A tryptophan lies on one of the strands that form this site on a DUF3617 family protein from Pseudomonadota. The site also offers a group of acidic loop residues, a histidine, and a basic pair made of a lysine and an arginine.

Target sequence: MTKWLLLSTAATVACVSAADLSGDPSGLWKSVPAIYKIHSGIVADRTAPTAKDRKLTVHIDGKAAKELFDSIGPDVPLTCGSEKGERERRRKGIYCAYDPQEVSAKSGPYLCWLGMNLITGEAETTISC

The starting design, an 80-residue minibinder with three helices: GMSEEEIIREALEFLKKKFQKYKLMVPAYLTIPEMLERLRPALKRYFKSKGITENVEELIEKVMERFKREHKEELERLSQ

The predicted pose of the binder on its target:
Amino acid sequence: MTKWLLLSTAATVACVSAADLSGDPSGLWKSVPAIYKIHSGIVADRTAPTAKDRKLTVHIDGKAAKELFDSIGPDVPLTCGSEKGERERRRKGIYCAYDPQEVSAKSGPYLCWLGMNLITGEAETTISC
Amino acid sequence: GMSEEEIIREALEFLKKKFQKYKLMVPAYLTIPEMLERLRPALKRYFKSKGITENVEELIEKVMERFKREHKEELERLSQ
């Protein structure tokens, strides 16, 4: 009975671009622990969404963050990072970091944030740095 | 070298940048006290990278106290 309900999410077909893809290329569904906020302004300010400013930010770490980081190369100059060995990658609405000093990420040092404008439906950066 | 005040001011600029990045993580993974405690080893790495090896623990405490004072309102808001 329950297997009939597992197909509820049409994934947007990920456009495989010229980006360097070095993670697992299987294309299978994978589970990811994630947290999110629905907010206004930038995600770090903790401001409530409004009728005219409503955004989603999703934060992921671990293997999924590493796969996303690997998929959106190349590296860009640091804007959030400040220490030797830190790396950053960006696409519209996507920010990923590699932070070798950050040990709280139990699945390794990769961290990503995905932002979307919920009024327009478009990817949008929600990170101030 | 640099005077102690110049050392503290540069360390505060480094700490502000670490704080902006850690604020991205505070929602579910870090409380504000946990974030503040991560700033201490970050300062220790910073001072090592600058070749500052004397009185490091005293400098860390001075920078942390000044940082907390200068960002008091923001830290209180983020704690709610």
């Amino acid at each position: 009975m329950t297997k009939w309900l597992l197909l509820s999410t049409a994934a947007t077909v990920a456009c495989v671009s010229a980006a360097d893809l070095s993670g697992d290329p299987s294309g299978l569904w994978k589970s990811v622990p994630a947290i999110y906020k629905i907010h206004s302004g930038i995600v770090a300010d903790r401001t409530a969404p409004t009728a005219k400013d409503r955004k989603l930010t999703v934060h992921i770490d671990g293997k999924a963050a590493k796969e996303l980081f690997d998929s959106i190369g190349p590296d860009v100059p640091l804007t959030c990072g400040s220490e030797k060995g830190e790396r950053e990658r960006r696409r519209k609405g996507i920010y990923c970091a590699y932070d070798p000093q950050e040990v709280s990420a139990k699945s390794g040092p990769y961290l990503c944030w995905l932002g979307m404008n919920l009024i327009t439906g478009e990817a949008e950066t929600t990170i101030s740095c | 070298g640099m005077s102690e005040e110049e050392i503290i001011r540069e360390a505060l600029e480094f700490l502000k940048k670490k704080f902006q990045k850690y604020k991205l993580m505070v929602p579910a993974y870090l409380t504000i006290p946990e974030m503040l405690e991560r700033l201490r080893p970050a300062l220790k790495r910073y001072f090592k990278s600058k070749g500052i090896t004397e009185n490091v623990e005293e400098l860390i405490e001075k920078v942390m106290e000044r940082f907390k004072r200068e960002h008091k309102e923001e830290l209180e808001r983020l704690s709610q």

At the outset, the binder's first helix supplies most of the interface, with its L24 resting on that tryptophan, target W113. The second helix reaches the acidic loops, and the end of the third meets target R46. All structures here are computed, and each change in binding is a prediction model's judgment of the interface, not a measurement. Each round makes one mutation in the best design so far, called the parent.

Round 1 makes K18N in the first helix, and predicted affinity falls. The binder's lysine forms a salt bridge with target E83, whereas the shorter, neutral asparagine hydrogen-bonds to neighboring S82. Some contacts change elsewhere too, but the simplest reading is that a hydrogen bond is a poor trade for a charge pair on this acidic loop.

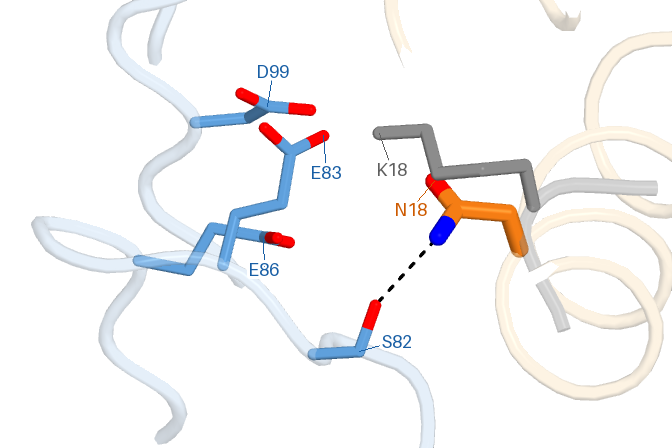
K18N beside target S82, E83, E86 and D99, with the old side chain gray, the new one orange and target residues blue. Throughout, dashed lines are the polar contacts of just the one model drawn; some don't hold up in repeat predictions, and the text doesn't count them.

In round 2, R45S in the second helix scores far below the parent. The arginine makes a salt bridge with target E83 and lies against target Q101, to which it also hydrogen-bonds. With serine, the binder cannot be placed with confidence, suggesting that arginine's reach and charge help to position it.

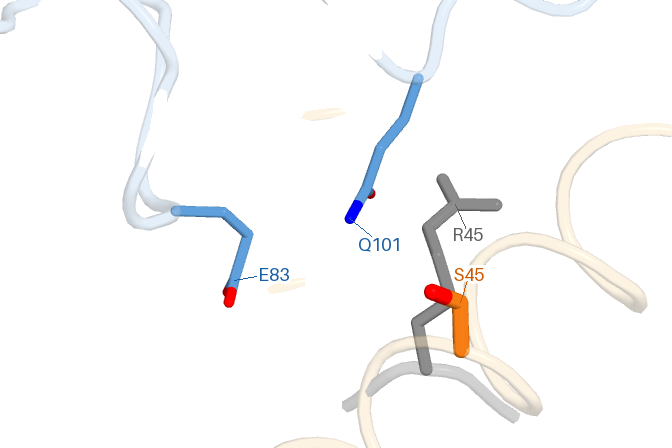
R45S with target E83 and Q101.

Round 3 brings P27D, near the end of the first helix, and the predicted effect is positive. Proline simply rests against target K37, while aspartate forms salt bridges with both K37 and R46. Matching this basic pair with a negative charge appears to outweigh the loss of a contact between binder A28 and target I35. P27D is carried forward in the new parent.

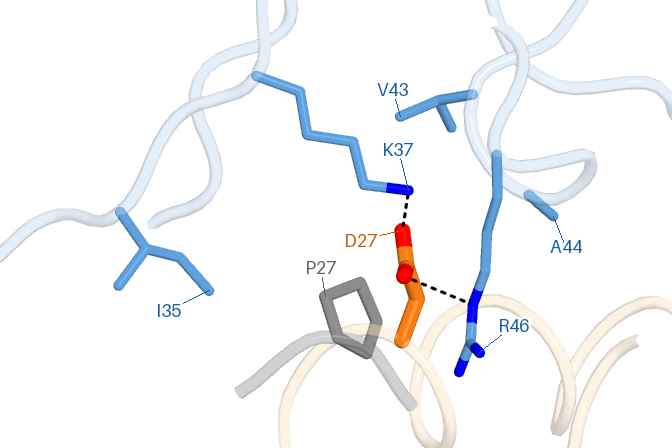
P27D among target I35, K37, V43, A44 and R46.

With K21F in round 4, predicted affinity stays about level. This first-helix lysine touches target C80 and pairs with E86 and D99. Phenylalanine gives up the salt bridges and settles against target C80, A97, D99, L111 and W113. The added packing may roughly repay the lost charge pairs, and the parent keeps its lysine.

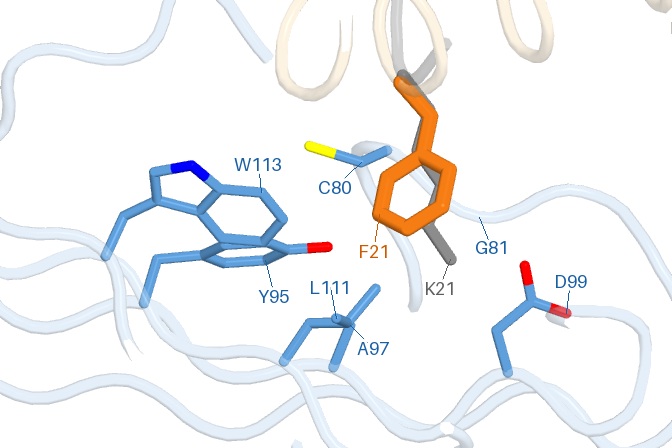
K21F with target C80, A97, D99, L111 and W113.

Round 5 tries Y29L in the loop after the first helix, and predicted affinity falls steeply. The tyrosine hydrogen-bonds to target H59 and D61 and lies against H59 and S107. Leucine has neither the hydroxyl nor the flat ring, and no reliable bound arrangement emerges. This mutation alone cannot say which feature is missed.

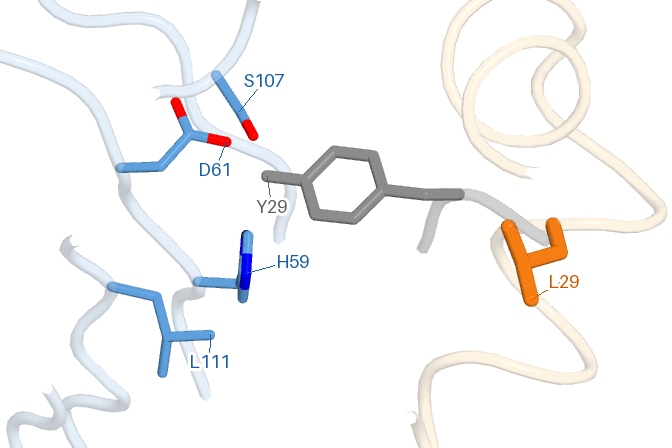
Y29L near target H59, D61, S107 and L111.

M25Q, the first-helix mutation of round 6, scores below the parent. Methionine only grazes target E102 and S107, and glutamine is just as lightly engaged with E102 and L111. Such faint contacts do not explain the drop, though a polar amide may be less comfortable here than a nonpolar side chain.

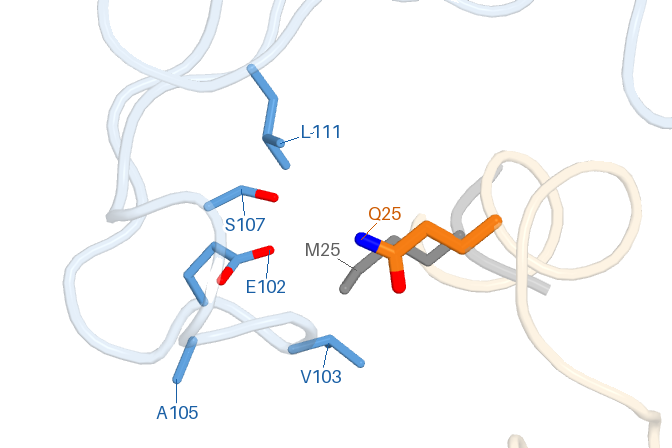
M25Q with target E102, V103, S107 and L111.

For K18R in round 7, the predicted effect is negative. In this parent the lysine pairs with target E83 and E86. Arginine keeps both salt bridges and adds others to target D99 and E102, so the contacts alone would suggest a gain. One possibility is that the bulkier group costs more to dehydrate and hold in place than the extra pairs return.

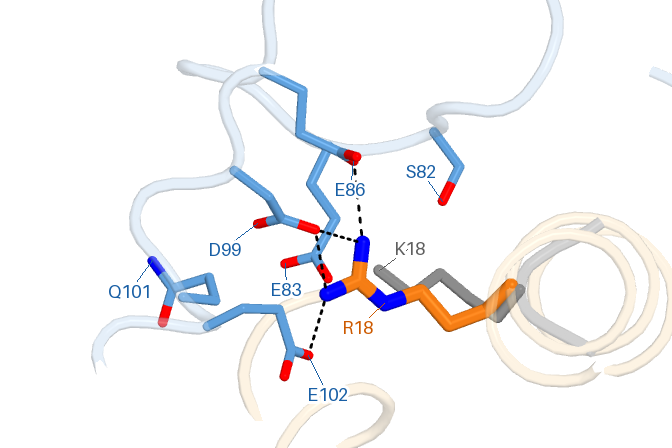
K18R among target E83, E86, D99 and E102.

Round 8 places Q20Y on the first helix, and the variant scores below the parent. Glutamine just brushes target C129. Tyrosine lies against target A44, I127, S128 and C129 and hydrogen-bonds to S128. Meanwhile binder K23 gains a contact with target A44, and binder K21 loses its contact with C80. The ring may disturb how the helix sits, but the contacts give no clear cause.

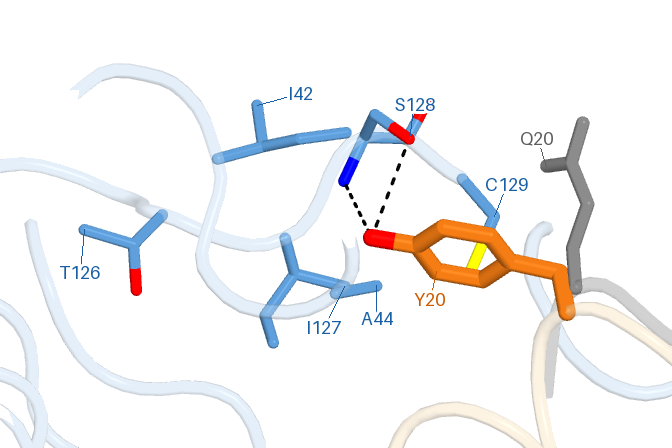
Q20Y beside target A44, I127, S128 and C129.

Round 9 tests Y29F, and the predicted effect is strongly negative. Removing only the hydroxyl eliminates the hydrogen bonds to target H59 and D61, and the remaining ring finds no lasting contact. The whole binder shifts: its M25 moves onto target H59, while its F14 and K17 leave the loop around target S82. The hydroxyl therefore seems to help set the binder's position.

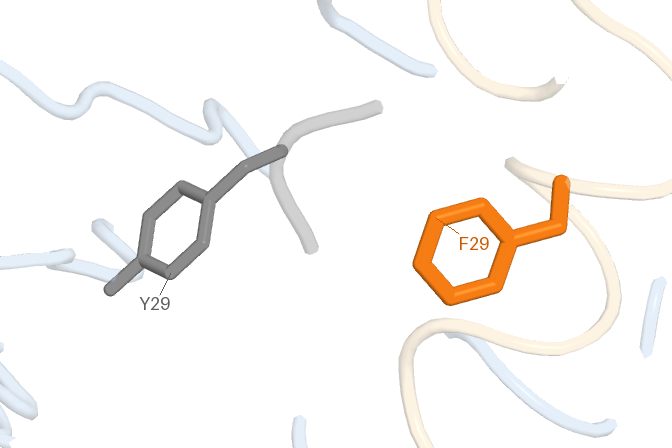
Y29F, with the old binder laid onto the new pose and no target residue close enough to draw.

After R45H in round 10, predicted affinity falls sharply. Histidine is shorter than arginine and mostly uncharged, and it scarcely reaches target E83. The salt bridge there and the hydrogen bond to target Q101 disappear, and binder F14 lifts off target S82 and E83. As with serine, the likely problem is the lack of a long, positive side chain.

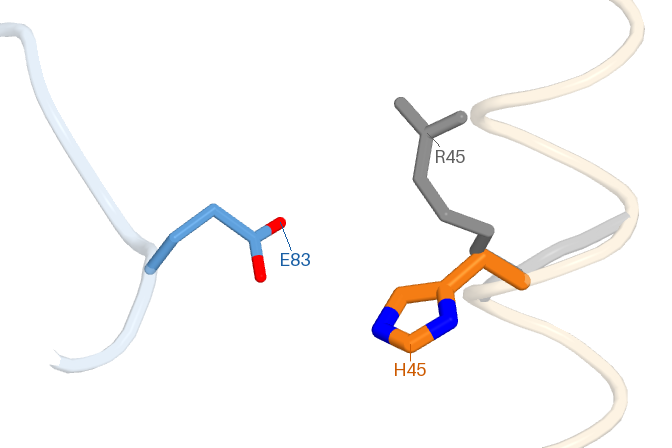
R45H with target E83, the old binder laid onto the new pose.

Round 11 introduces L78D at the end of the third helix, which scores far below the parent. The leucine's backbone hydrogen-bonds to target R46, but aspartate makes only glancing contact with that arginine despite its opposite charge. Binder R38 also loses its salt bridge with target E102. Perhaps leucine holds the helix end where its backbone can bond, a job that a charged side chain does poorly.

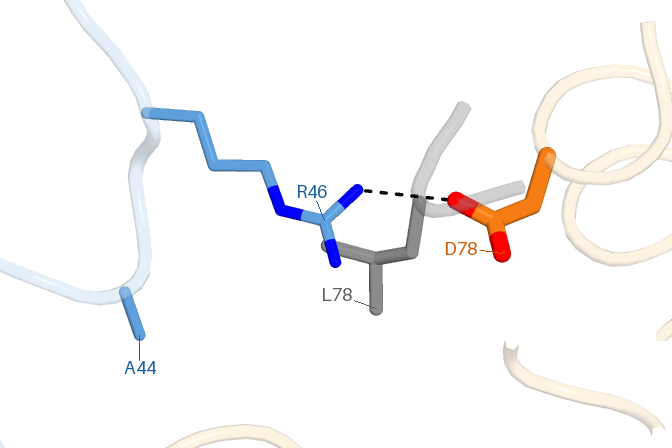
L78D near target A44 and R46.

In round 12 the mutation is Y22N, and predicted affinity falls. This first-helix tyrosine leans on target E102 and hydrogen-bonds to it. Asparagine can also donate hydrogen bonds, but it keeps no regular contact with the target, probably because it is too short to span the gap.

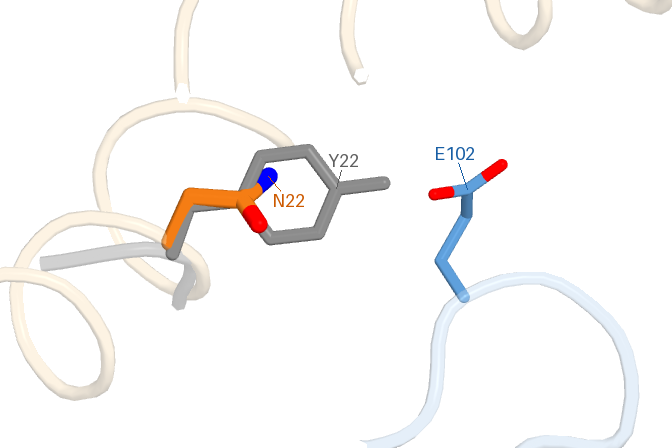
Y22N with target E102.

V26E, also in the first helix, has a negative predicted effect in round 13. Valine lightly touches target R46, and glutamate forms no stable contact with it or any other target residue. The packing redistributes, with binder L24 and M25 gaining contacts at target W113 while binder K17, K21 and Y29 lose theirs with target S82, C80 and H59, respectively. Being near a basic residue is apparently not enough for an acid to pair with it.

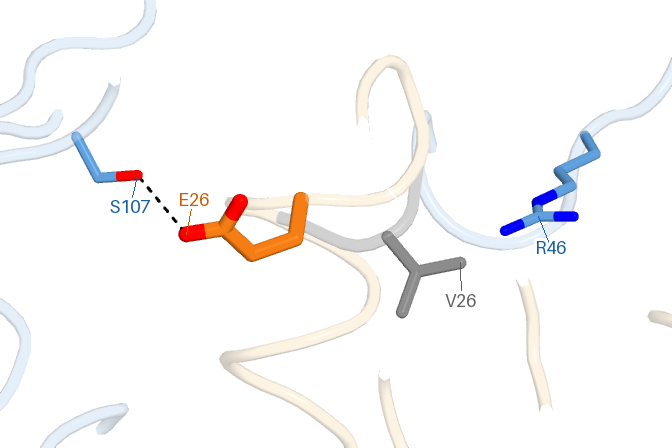
V26E near target R46 and S107.

Round 14 makes Q20W, which scores below the parent. Tryptophan turns glutamine's faint touch on target C129 into real packing, so the contacts do not account for the loss. Together with the tyrosine result, it suggests that large aromatic groups fit poorly at this position.

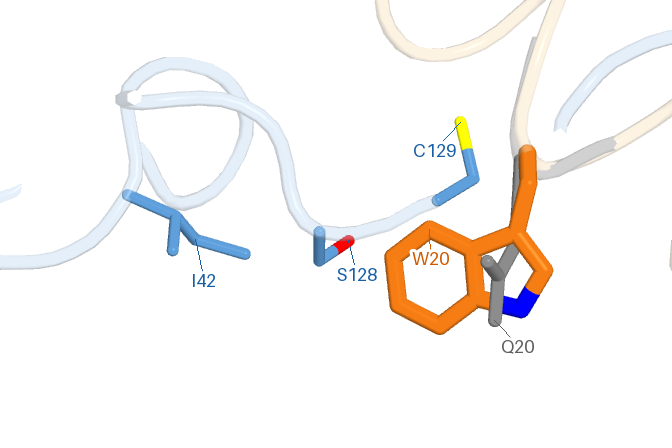
Q20W beside target I42, S128 and C129.

Round 15 makes I32V in the second helix, and predicted affinity rises. Neither side chain has a sustained contact with the target, so the effect is presumably indirect, with one fewer methyl group letting the binder settle differently. Binder Q20, A28 and Y29 gain packing against target C129, H59 and L111, respectively, while binder F14 loses its contact with S82. I32V joins P27D in the parent.

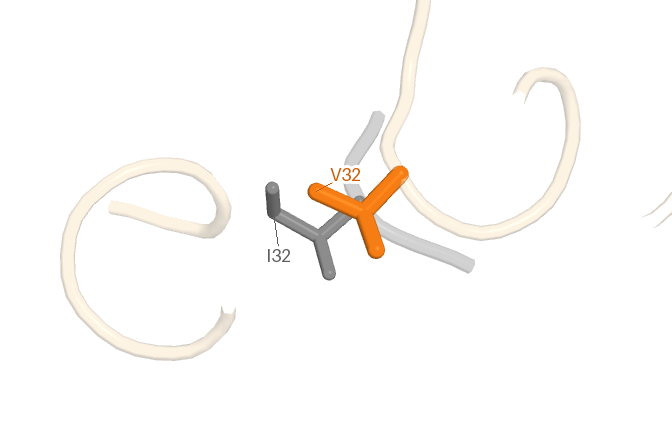
I32V, with no target residue close enough to draw.

Round 16 repeats Y29F on this parent, and predicted affinity falls a long way. The tyrosine now nestles against target H59, S107 and L111, while the phenylalanine variant has no dependable placement. The earlier hydrogen bonds are not evident in this parent, so they cannot be the whole explanation, yet the hydroxyl still seems to matter.

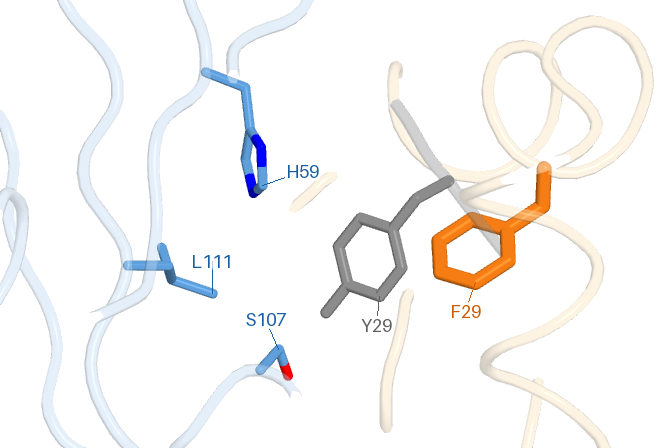
Y29F with target H59, S107 and L111.

R45S returns in round 17, with a negative predicted effect. Serine keeps none of the arginine's hold on target E83 and Q101, and binder K18 loses its salt bridge with target E86. The penalty is smaller than in round 2, possibly because the rest of the interface now gives more support, including a new salt bridge in this variant between binder R77 and target D45.

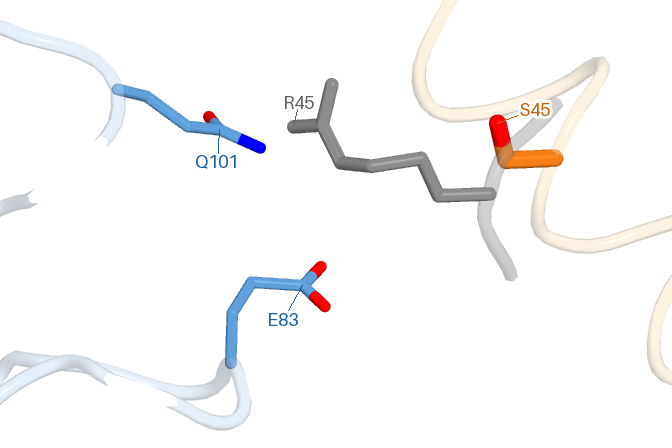
R45S beside target E83 and Q101.

Round 18 revisits K21F, which scores about even with the parent. Salt bridges to target E86 and D99 again give way to ring packing against C80, A97, D99, L111 and W113, and binder M25 gains a contact with target L111. This part of the site seems to accept either chemistry, and the mutation is not carried forward.

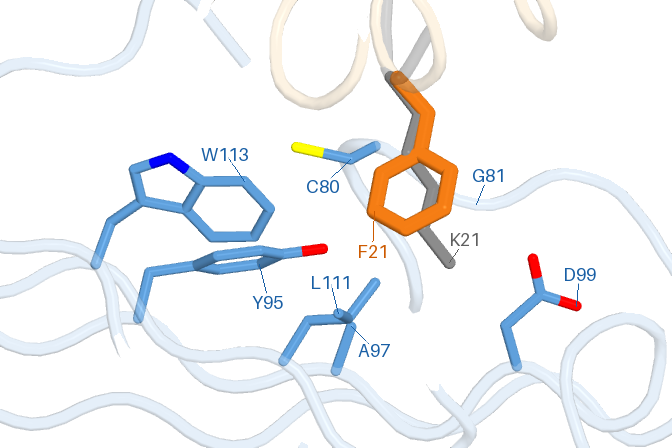
K21F among target C80, A97, D99, L111 and W113.

The best design overall carries P27D and I32V. It scores far above the starting design, and its interface is predicted with confidence.

Final sequence: GMSEEEIIREALEFLKKKFQKYKLMVDAYLTVPEMLERLRPALKRYFKSKGITENVEELIEKVMERFKREHKEELERLSQ

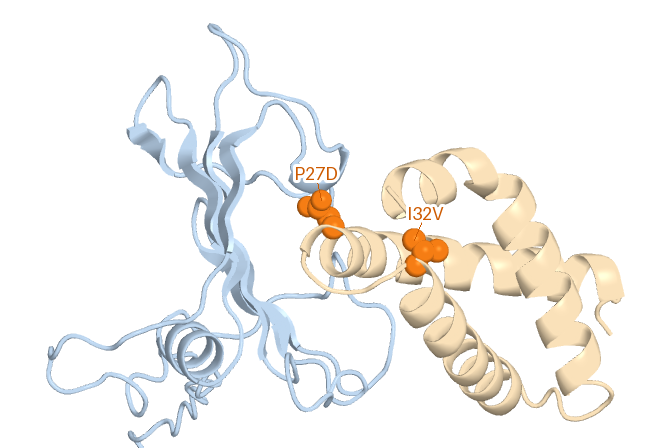
The final complex, with the target pale blue, the binder pale orange and the side chains changed by P27D and I32V shown as orange spheres.

The predictions favor a binder that answers both charged regions of this target. Facing the acidic loops, they favor arginine at binder position 45, reaching target E83 and Q101, and lysine at 18, where both asparagine and arginine do worse. Binder R38 and a tyrosine at 22 can engage target E102, and position 21 does about equally well with lysine or phenylalanine. Facing target K37 and R46, they favor aspartate at binder position 27.

Along the target's strands, the favored binder keeps tyrosine at 29, hydroxyl included, against H59, and methionine at 25. Its L24 covers target W113 and I127, although no round tests that position. Leucine at 78 preserves a backbone hydrogen bond to target R46, and valine is preferred to isoleucine at 32, away from direct contact. The largest predicted losses come from replacing binder Y29, R45 or L78. The predictions also argue against large aromatics at 20 and acids at 26 or 78, since neither extra contacts nor a nearby opposite charge is enough to raise predicted affinity.